# Refining a minibinder against a bacterial thioesterase

The starting design is a 70-residue minibinder that lays its second strand along the edge of a β-sheet in its target, bacterial 4-hydroxybenzoyl-CoA thioesterase.

Target sequence: MKIVHHANYVRYLELARVAWMDEHDRPYRAYVAEGLHFATIRVEVDYRRSAAFDDVLEIATWMEWVRGASLRMSYAIHREGEVLAVAATEHAMVDESGRPRRIPKDRRDALATRALSRRQGA

Starting design: QGPFYFTFPSGDGIQIIIFLLDGSDEALRRALELVIRRYPPELRERLRERLARASSREEIERVVREFARQ

Predicted starting complex, target first:
């Protein structure tokens, strides 16, 4: 049974983030059509137990916060209820030249209603 | 193409993703049981029967998406 290399977790986080955005925001291509991209600026992973390639993983993904030009995603990775890793990533909005840009206000406002740090009634 | 996975919203801004890291038939069967458990008990047997008849990953994905829209 082959063990999943630590670097592969970053790829799983990317897929989970895209799935979250597709469900709770809009297709990434809509940002690209506006000349905007999310650049990854931070990746944090706390590896607790190894995963094997034959494992089935459950990944819970949520937005921790969104700000004017950046956002943070959080992840919990499980195998049959056991936590294998916890992680977070941060992303900054950039234009096609790589210059920082603000996340469009309508998107920031919509994302804020989903973010854990802005829970309504907290 | 990337890894084979299924996604489920969980409310309150949480997304659940079930990943198959390897494409083995055994791992796929384990993943599908996790998928089935996310449906109301009354739909599980019907979903299981439809999935048992699926002959490809493409068909499996289609069946799951059809039931998710319910």

Binder residues Gln15, Ile17 and Phe19 pair through their backbones with target Thr61, Ile59 and Leu57, while their side chains rest against a target helix. The binder's first helix covers target Val56 and Glu58 with Ala31 and Leu34.

All structures and shifts in binding described here are computed, and none has been checked by experiment. Each step makes changes to the binder and compares the result with the reference, the best design up to that point.

## Step 1: Ser24→Ala + Leu34→Val

This pair ranks worse than the starting design. Binder loop position 24 only grazes target Asp54, as either serine or alanine. Val34 still meets target Val56 and Glu58, but binder Ala31 loses its contact with Val56. A shorter, β-branched side chain may seat the helix less well, though the two changes cannot be separated.

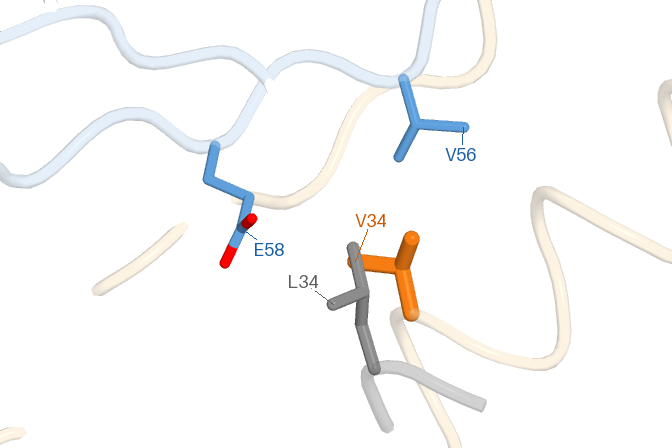
Leu34→Val beside target Val56 and Glu58, with the old side chain gray, the new one orange and target residues blue. Here and below, any dashes link polar atoms that lie close in one sampled model; only those that persist from model to model count as bonds in the text.

## Step 2: Ile18→Arg

Predicted affinity is far lower, and no reliable bound arrangement emerges. Ile18, on the binder's pairing strand, only brushes target Val56, Leu57 and Glu58. Its value may lie in supporting the binder's own structure, a job poorly suited to a long, charged side chain.

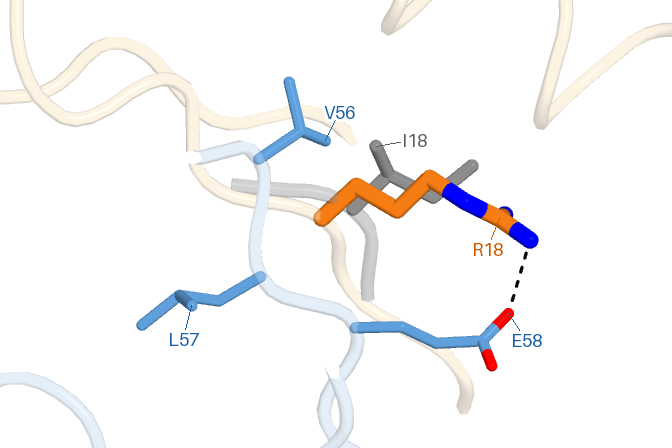
Ile18→Arg near target Val56, Leu57 and Glu58.

## Step 3: Leu34→Phe

The variant underperforms by a wide margin in silico. Leucine lies against target Val56 and Glu58, whereas with phenylalanine the binder cannot be placed with confidence. Both are hydrophobic, so shape is the likelier problem: a rigid ring may not fit between helix and sheet.

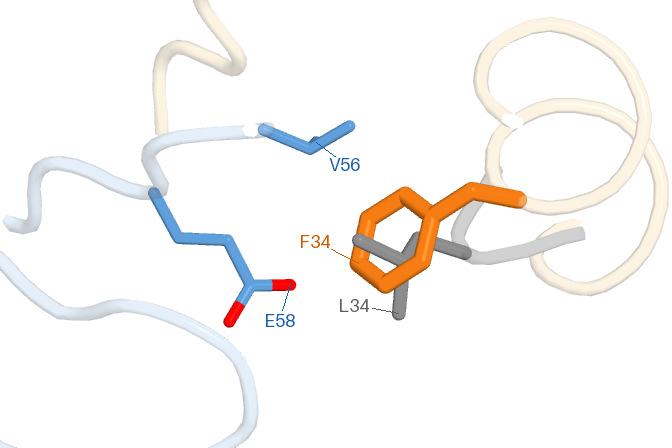
Leu34→Phe facing target Val56 and Glu58.

## Step 4: Asp22→Leu + Ala27→Glu

Together these rank far worse, leaving the docking uncertain. Binder Asp22 had packed against target Phe53 and shared a backbone hydrogen bond with it. Leucine removes a negative charge near target Asp54, but Glu27 introduces another where the binder's alanine skimmed Asp54 and Val56. Repulsion is one possible cause.

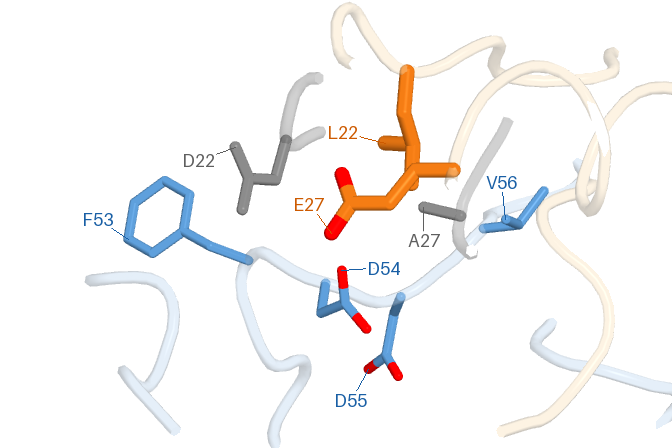
Asp22→Leu + Ala27→Glu, laid onto the earlier design's pose, near target Phe53, Asp54, Asp55 and Val56.

## Step 5: Ile18→Ala + Leu34→Ala

The double alanine variant has much lower predicted affinity and no dependable binding mode. It trims two hydrophobic binder side chains that lay over the target strand around Val56 and Glu58. This probably leaves the region underfilled, but neither change is tested alone.

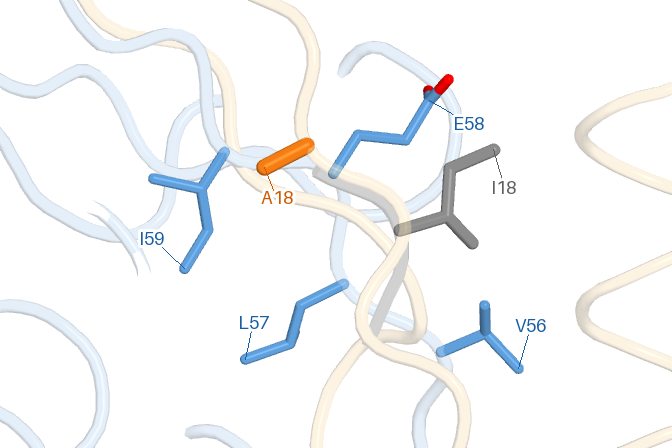
Ile18→Ala, overlaid on the earlier design's pose, beside target Val56 through Ile59.

## Step 6: Pro9→Tyr + Ile16→Val

This combination underperforms in silico. On the binder's first strand, Pro9 rested on target Glu23, and tyrosine moves that contact to His24. Binder Val16 keeps isoleucine's contact with target Ala60. Losing proline's rigidity or some hydrophobic bulk could each contribute, and the starting design remains the reference.

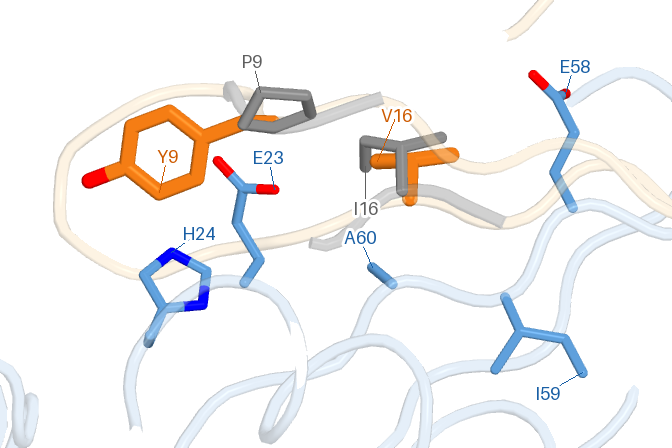
Pro9→Tyr + Ile16→Val with target Glu23, His24 and Ala60.

## Step 7: Ile14→Arg + Ala27→Val

The pair ranks far better and becomes the reference. Ile14, early in the binder's pairing strand, made only glancing contacts. Arg14 forms a backbone hydrogen bond with target His24 and packs against Trp62 and Gly121. In the binder's helix, Val27 settles onto target Asp54, which alanine hardly reached.

Both changes turn marginal contacts into firmer ones, plausibly through arginine's reach and valine's added uncharged bulk. The credit cannot be divided between them.

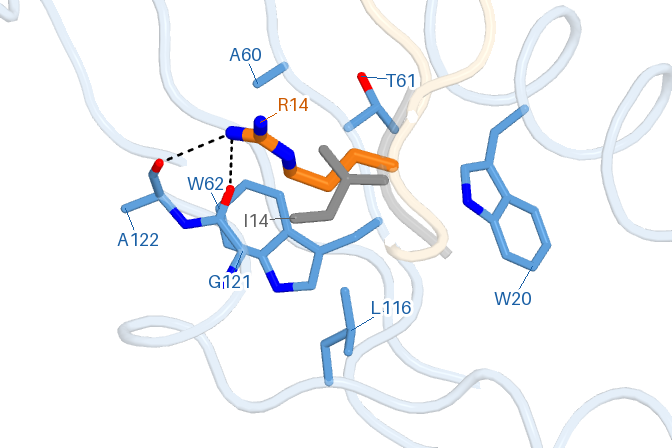
Ile14→Arg among target Trp20, Thr61, Trp62 and Gly121.

## Step 8: Gly13→Ala

Adding this single methyl group sharply lowers predicted affinity. Binder position 13 keeps its backbone hydrogen bond to target Trp20, but neighboring Arg14 loses its bond to target His24 and its packing on Gly121. Binder Ile16 also leaves target Glu58. Glycine probably permits a backbone shape that positions the arginine.

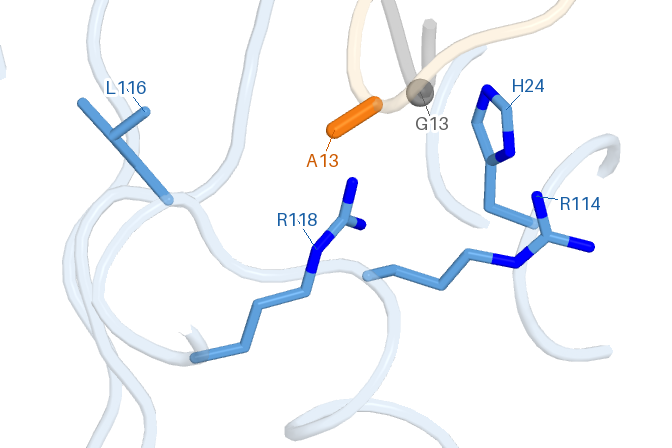
Gly13→Ala near target His24, Arg114, Leu116 and Arg118.

## Step 9: Ile18→Val

The smaller residue ranks worse. Like isoleucine, binder Val18 makes only faint contact with the target strand around Val56 and Leu57, so the interface offers no clear explanation. The result fits the idea that isoleucine helps hold the binder itself in shape.

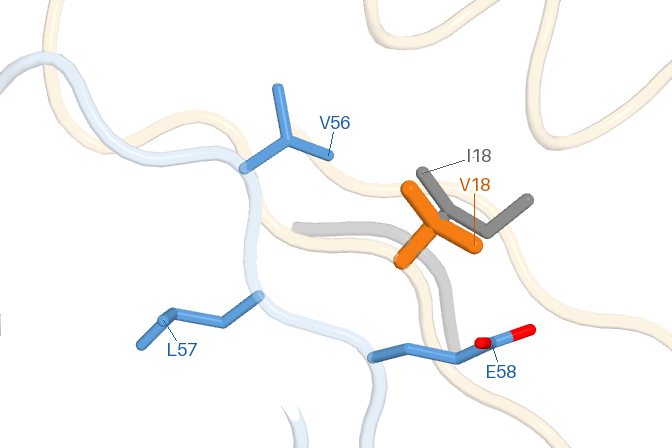
Ile18→Val alongside target Val56, Leu57 and Glu58.

## Step 10: Gln15→Val + Asp22→Gly

This variant outperforms the reference in silico and replaces it. Binder Val15 gives up glutamine's contacts with target His24, including a hydrogen bond, but keeps the backbone pairing with Thr61 and the packing on Ala19, Trp20 and Glu23. Valine suits both a strand and this partly hydrophobic patch.

Binder Gly22 removes a negative charge near target Asp54 and makes the loop more flexible. Next door, Leu21 leaves target Phe53 for Asp55 and Leu57, gaining a backbone hydrogen bond with Asp55. Either change could account for the improvement.

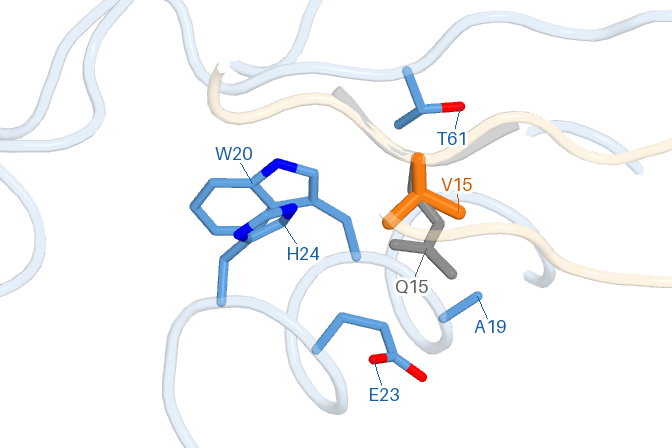
Gln15→Val against target Ala19, Trp20, Glu23, His24 and Thr61.

## Step 11: Arg14→Tyr + Leu34→Tyr

With two tyrosines, the design ranks far worse. Binder Tyr14 keeps the backbone bond to target His24 and rests on Trp62, but loses arginine's packing on Leu116 and Gly121 and its hydrogen bond to the Gly121 backbone. Binder Tyr34 adds packing and a hydrogen bond at target Glu80. Those gains do not rescue the pair, and the ring at 34 may share phenylalanine's apparent difficulty.

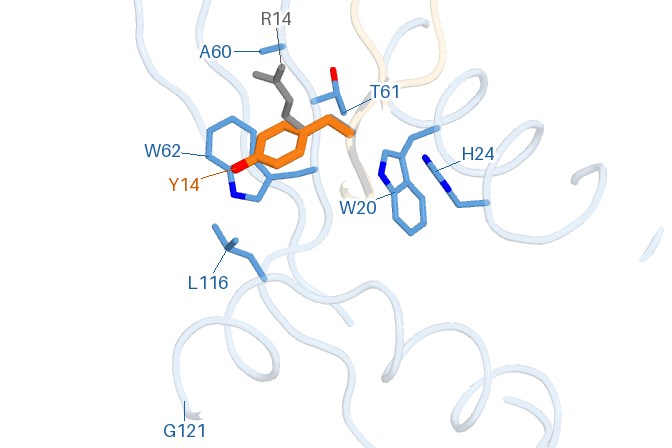
Arg14→Tyr near target His24, Trp62, Leu116 and Gly121.

## Step 12: Asp12→Ser + Ile18→Leu

Predicted affinity falls steeply. Binder Ser12, in a loop that previously just grazed target Leu116, makes a backbone hydrogen bond to His24. Binder Leu18 packs on target Glu58 and Arg38 forms a salt bridge with it, while Leu34 loses contact there. The mostly added contacts do not explain the drop, which may reflect losing isoleucine's β-branched shape.

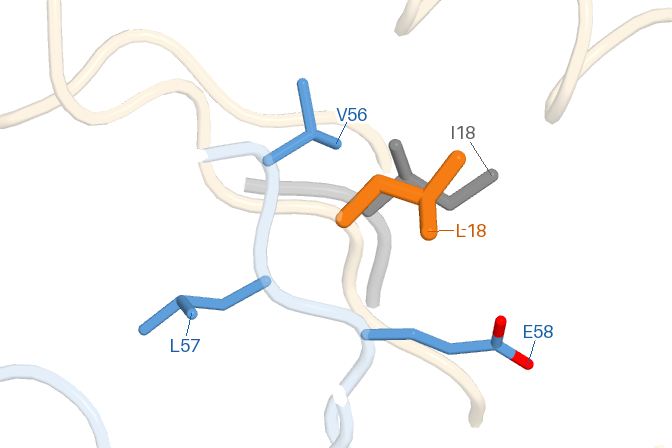
Ile18→Leu next to target Val56, Leu57 and Glu58.

## Step 13: Pro9→Leu + Leu20→Val

These changes rank worse. Binder Leu9 lies on target Glu23 as proline did, and position 20 remains at the fringe of target Asp55. Further away, binder Arg14 loses its backbone bond to target His24. Proline may help organize the loop leading to the arginine, although Val20 could also be responsible.

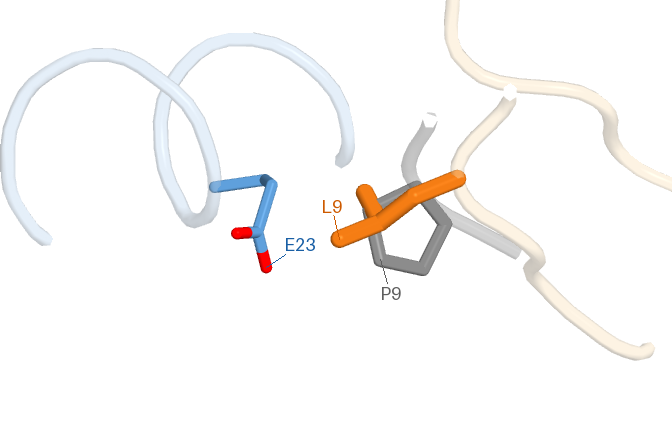
Pro9→Leu beside target Glu23.

## Step 14: Pro9→Tyr + Arg14→Trp

The aromatic pair underperforms heavily in silico. Binder Tyr9 retains the contact with target Glu23. Binder Trp14 behaves much as tyrosine did there, keeping the bond to target His24 and lying on Trp62 while losing Leu116 and Gly121. Arginine's flexible reach seems hard to replace with a ring, though both rings were tested alongside other changes.

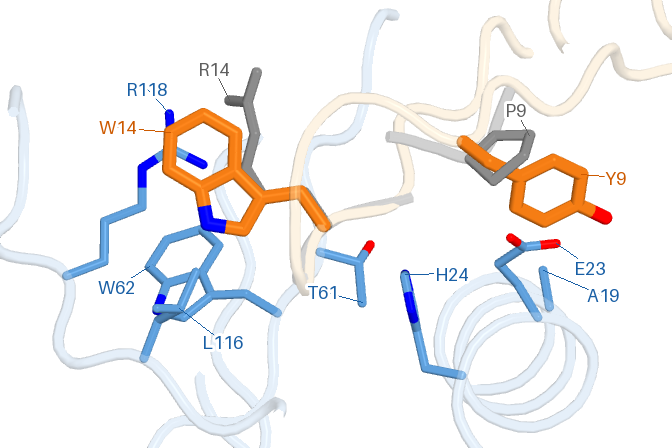
Pro9→Tyr + Arg14→Trp with target Glu23, His24, Trp62 and Leu116.

## Step 15: Ile16→Leu + Arg30→Asn

Here the ranking is far worse. On the pairing strand, binder position 16 shifts its packing from target Ala60 to Glu58. In the helix, binder Arg30 had hydrogen-bonded to the backbone of target Asp54 and formed a salt bridge with Glu80, whereas the shorter, neutral asparagine holds no lasting contact. Losing a positive charge beside this acidic surface is a plausible part of the cost.

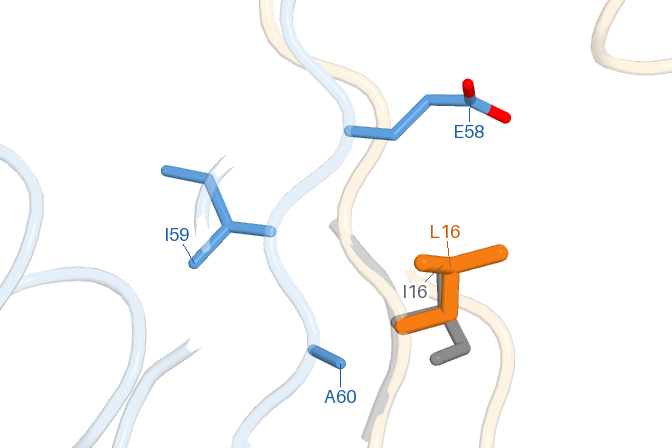
Ile16→Leu across from target Glu58, Ile59 and Ala60.

## Step 16: Val15→Tyr + Val27→Asn

The outcome is much lower predicted affinity. Binder Tyr15 keeps valine's partners, and Asn27 adds hydrogen bonds to target Asp54 and packing on Val56. However, binder Arg14 loses its hydrogen bonds to both target His24 and Gly121. The bulky tyrosine may displace its neighbor, so that gains at one site come with losses at another.

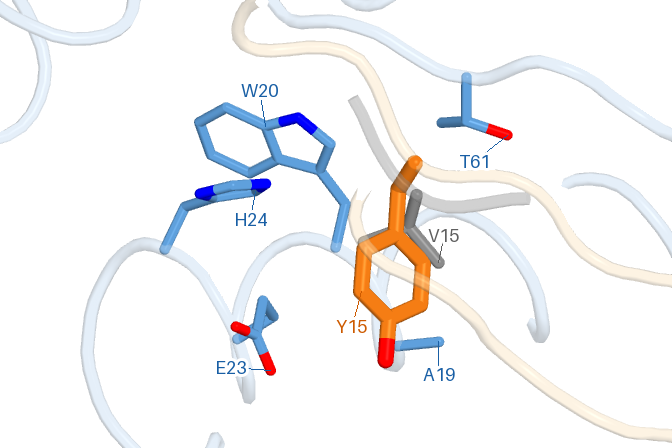
Val15→Tyr facing target Ala19, Trp20, Glu23 and Thr61.

## Step 17: Phe19→Leu

Leucine ranks better and is carried into the reference. Binder position 19 keeps its backbone pairing with target Leu57 and its contact with Tyr12, but now packs on Leu57 instead of Leu15. Binder Arg14 loses its contact with target Leu116. Since this change is made alone, it earns the credit, perhaps because a smaller, flexible side chain fits better between the target's helix and strand.

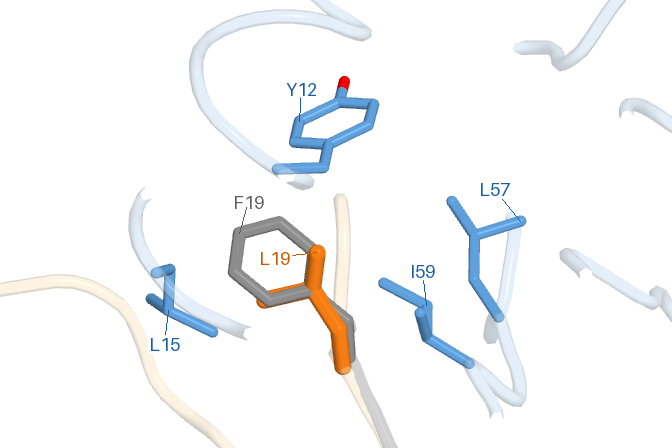
Phe19→Leu among target Tyr12, Leu15, Leu57 and Ile59.

## Step 18: Ile18→Val + Leu34→Val

The two valines underperform the new reference in silico. Both keep their predecessors' target neighbors, while binder Leu21 gains a backbone bond with target Asp54 and binder Arg38 a salt bridge with Glu58. These contacts do not account for the result, but it agrees with the earlier steps that shortened these side chains.

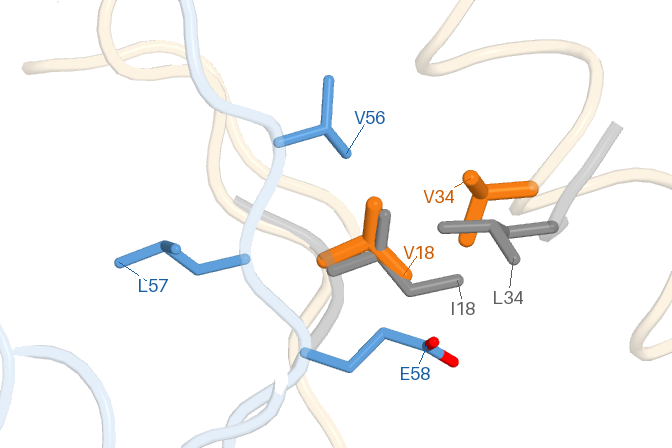
Ile18→Val + Leu34→Val over target Val56, Leu57 and Glu58.

## Step 19: Arg38→Asn

Predicted affinity is lower. Binder Arg38, in the first helix, has no persistent target contact in the reference, and asparagine only brushes target Glu58. Binder Leu34 loses its packing on Glu58, while Ile16 gains a contact there. Arginine may help indirectly, by favoring the helix or offsetting the nearby negative charge.

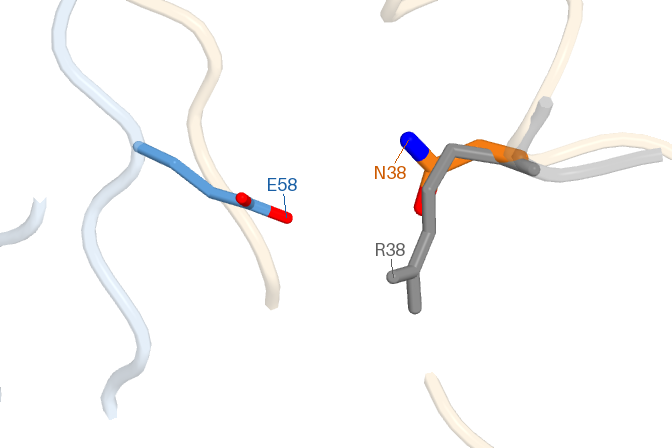
Arg38→Asn near target Glu58.

## The resulting design

The best design is the reference from step 17, carrying Ile14→Arg + Gln15→Val + Phe19→Leu + Asp22→Gly + Ala27→Val. It ranks far better than the start, and its interface is predicted with confidence.

Final design: QGPFYFTFPSGDGRVIIILLLGGSDEVLRRALELVIRRYPPELRERLRERLARASSREEIERVVREFARQ

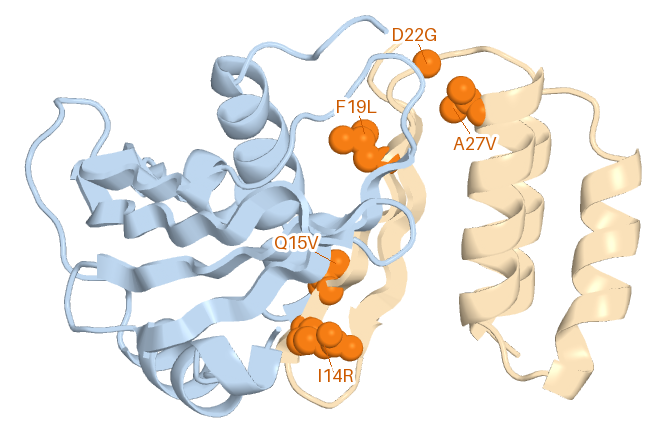
The whole final complex, with the target pale blue, the binder pale orange and the side chains that differ from the start as orange spheres.

## What this target wants from a binder

The predictions favor a strand that extends the target's sheet, with binder positions 15, 17, 19 and 21 pairing to target Thr61, Ile59, Leu57 and Asp55. Aliphatic side chains suit these positions: Val15, Ile17, Leu19 and Leu21 cover target residues including Trp20, Ala16 and Tyr12, while binder Ile16 rests on target Ala60.

At one end of this strand, the favored binder has Gly13 followed by Arg14, which bonds to target His24 and Gly121. At the other, it has Gly22 and Val27 near the acidic target Asp54, with Arg30 reaching that residue's backbone. Binder Ala31 and Leu34 cover target Val56. Ile18 and Arg38 are worth keeping despite their scant direct contact, and no variant replacing Pro9 ranks better.

The clearest things to avoid in the binder are alanine at 13, arginine or valine at 18, and phenylalanine at 34. Paired changes also argue, less directly, against rings at 14 and 15, smaller residues at 34, and added negative charge near target Asp54. Extra contacts alone are a poor guide, since several variants gain hydrogen bonds or salt bridges and still have lower predicted affinity.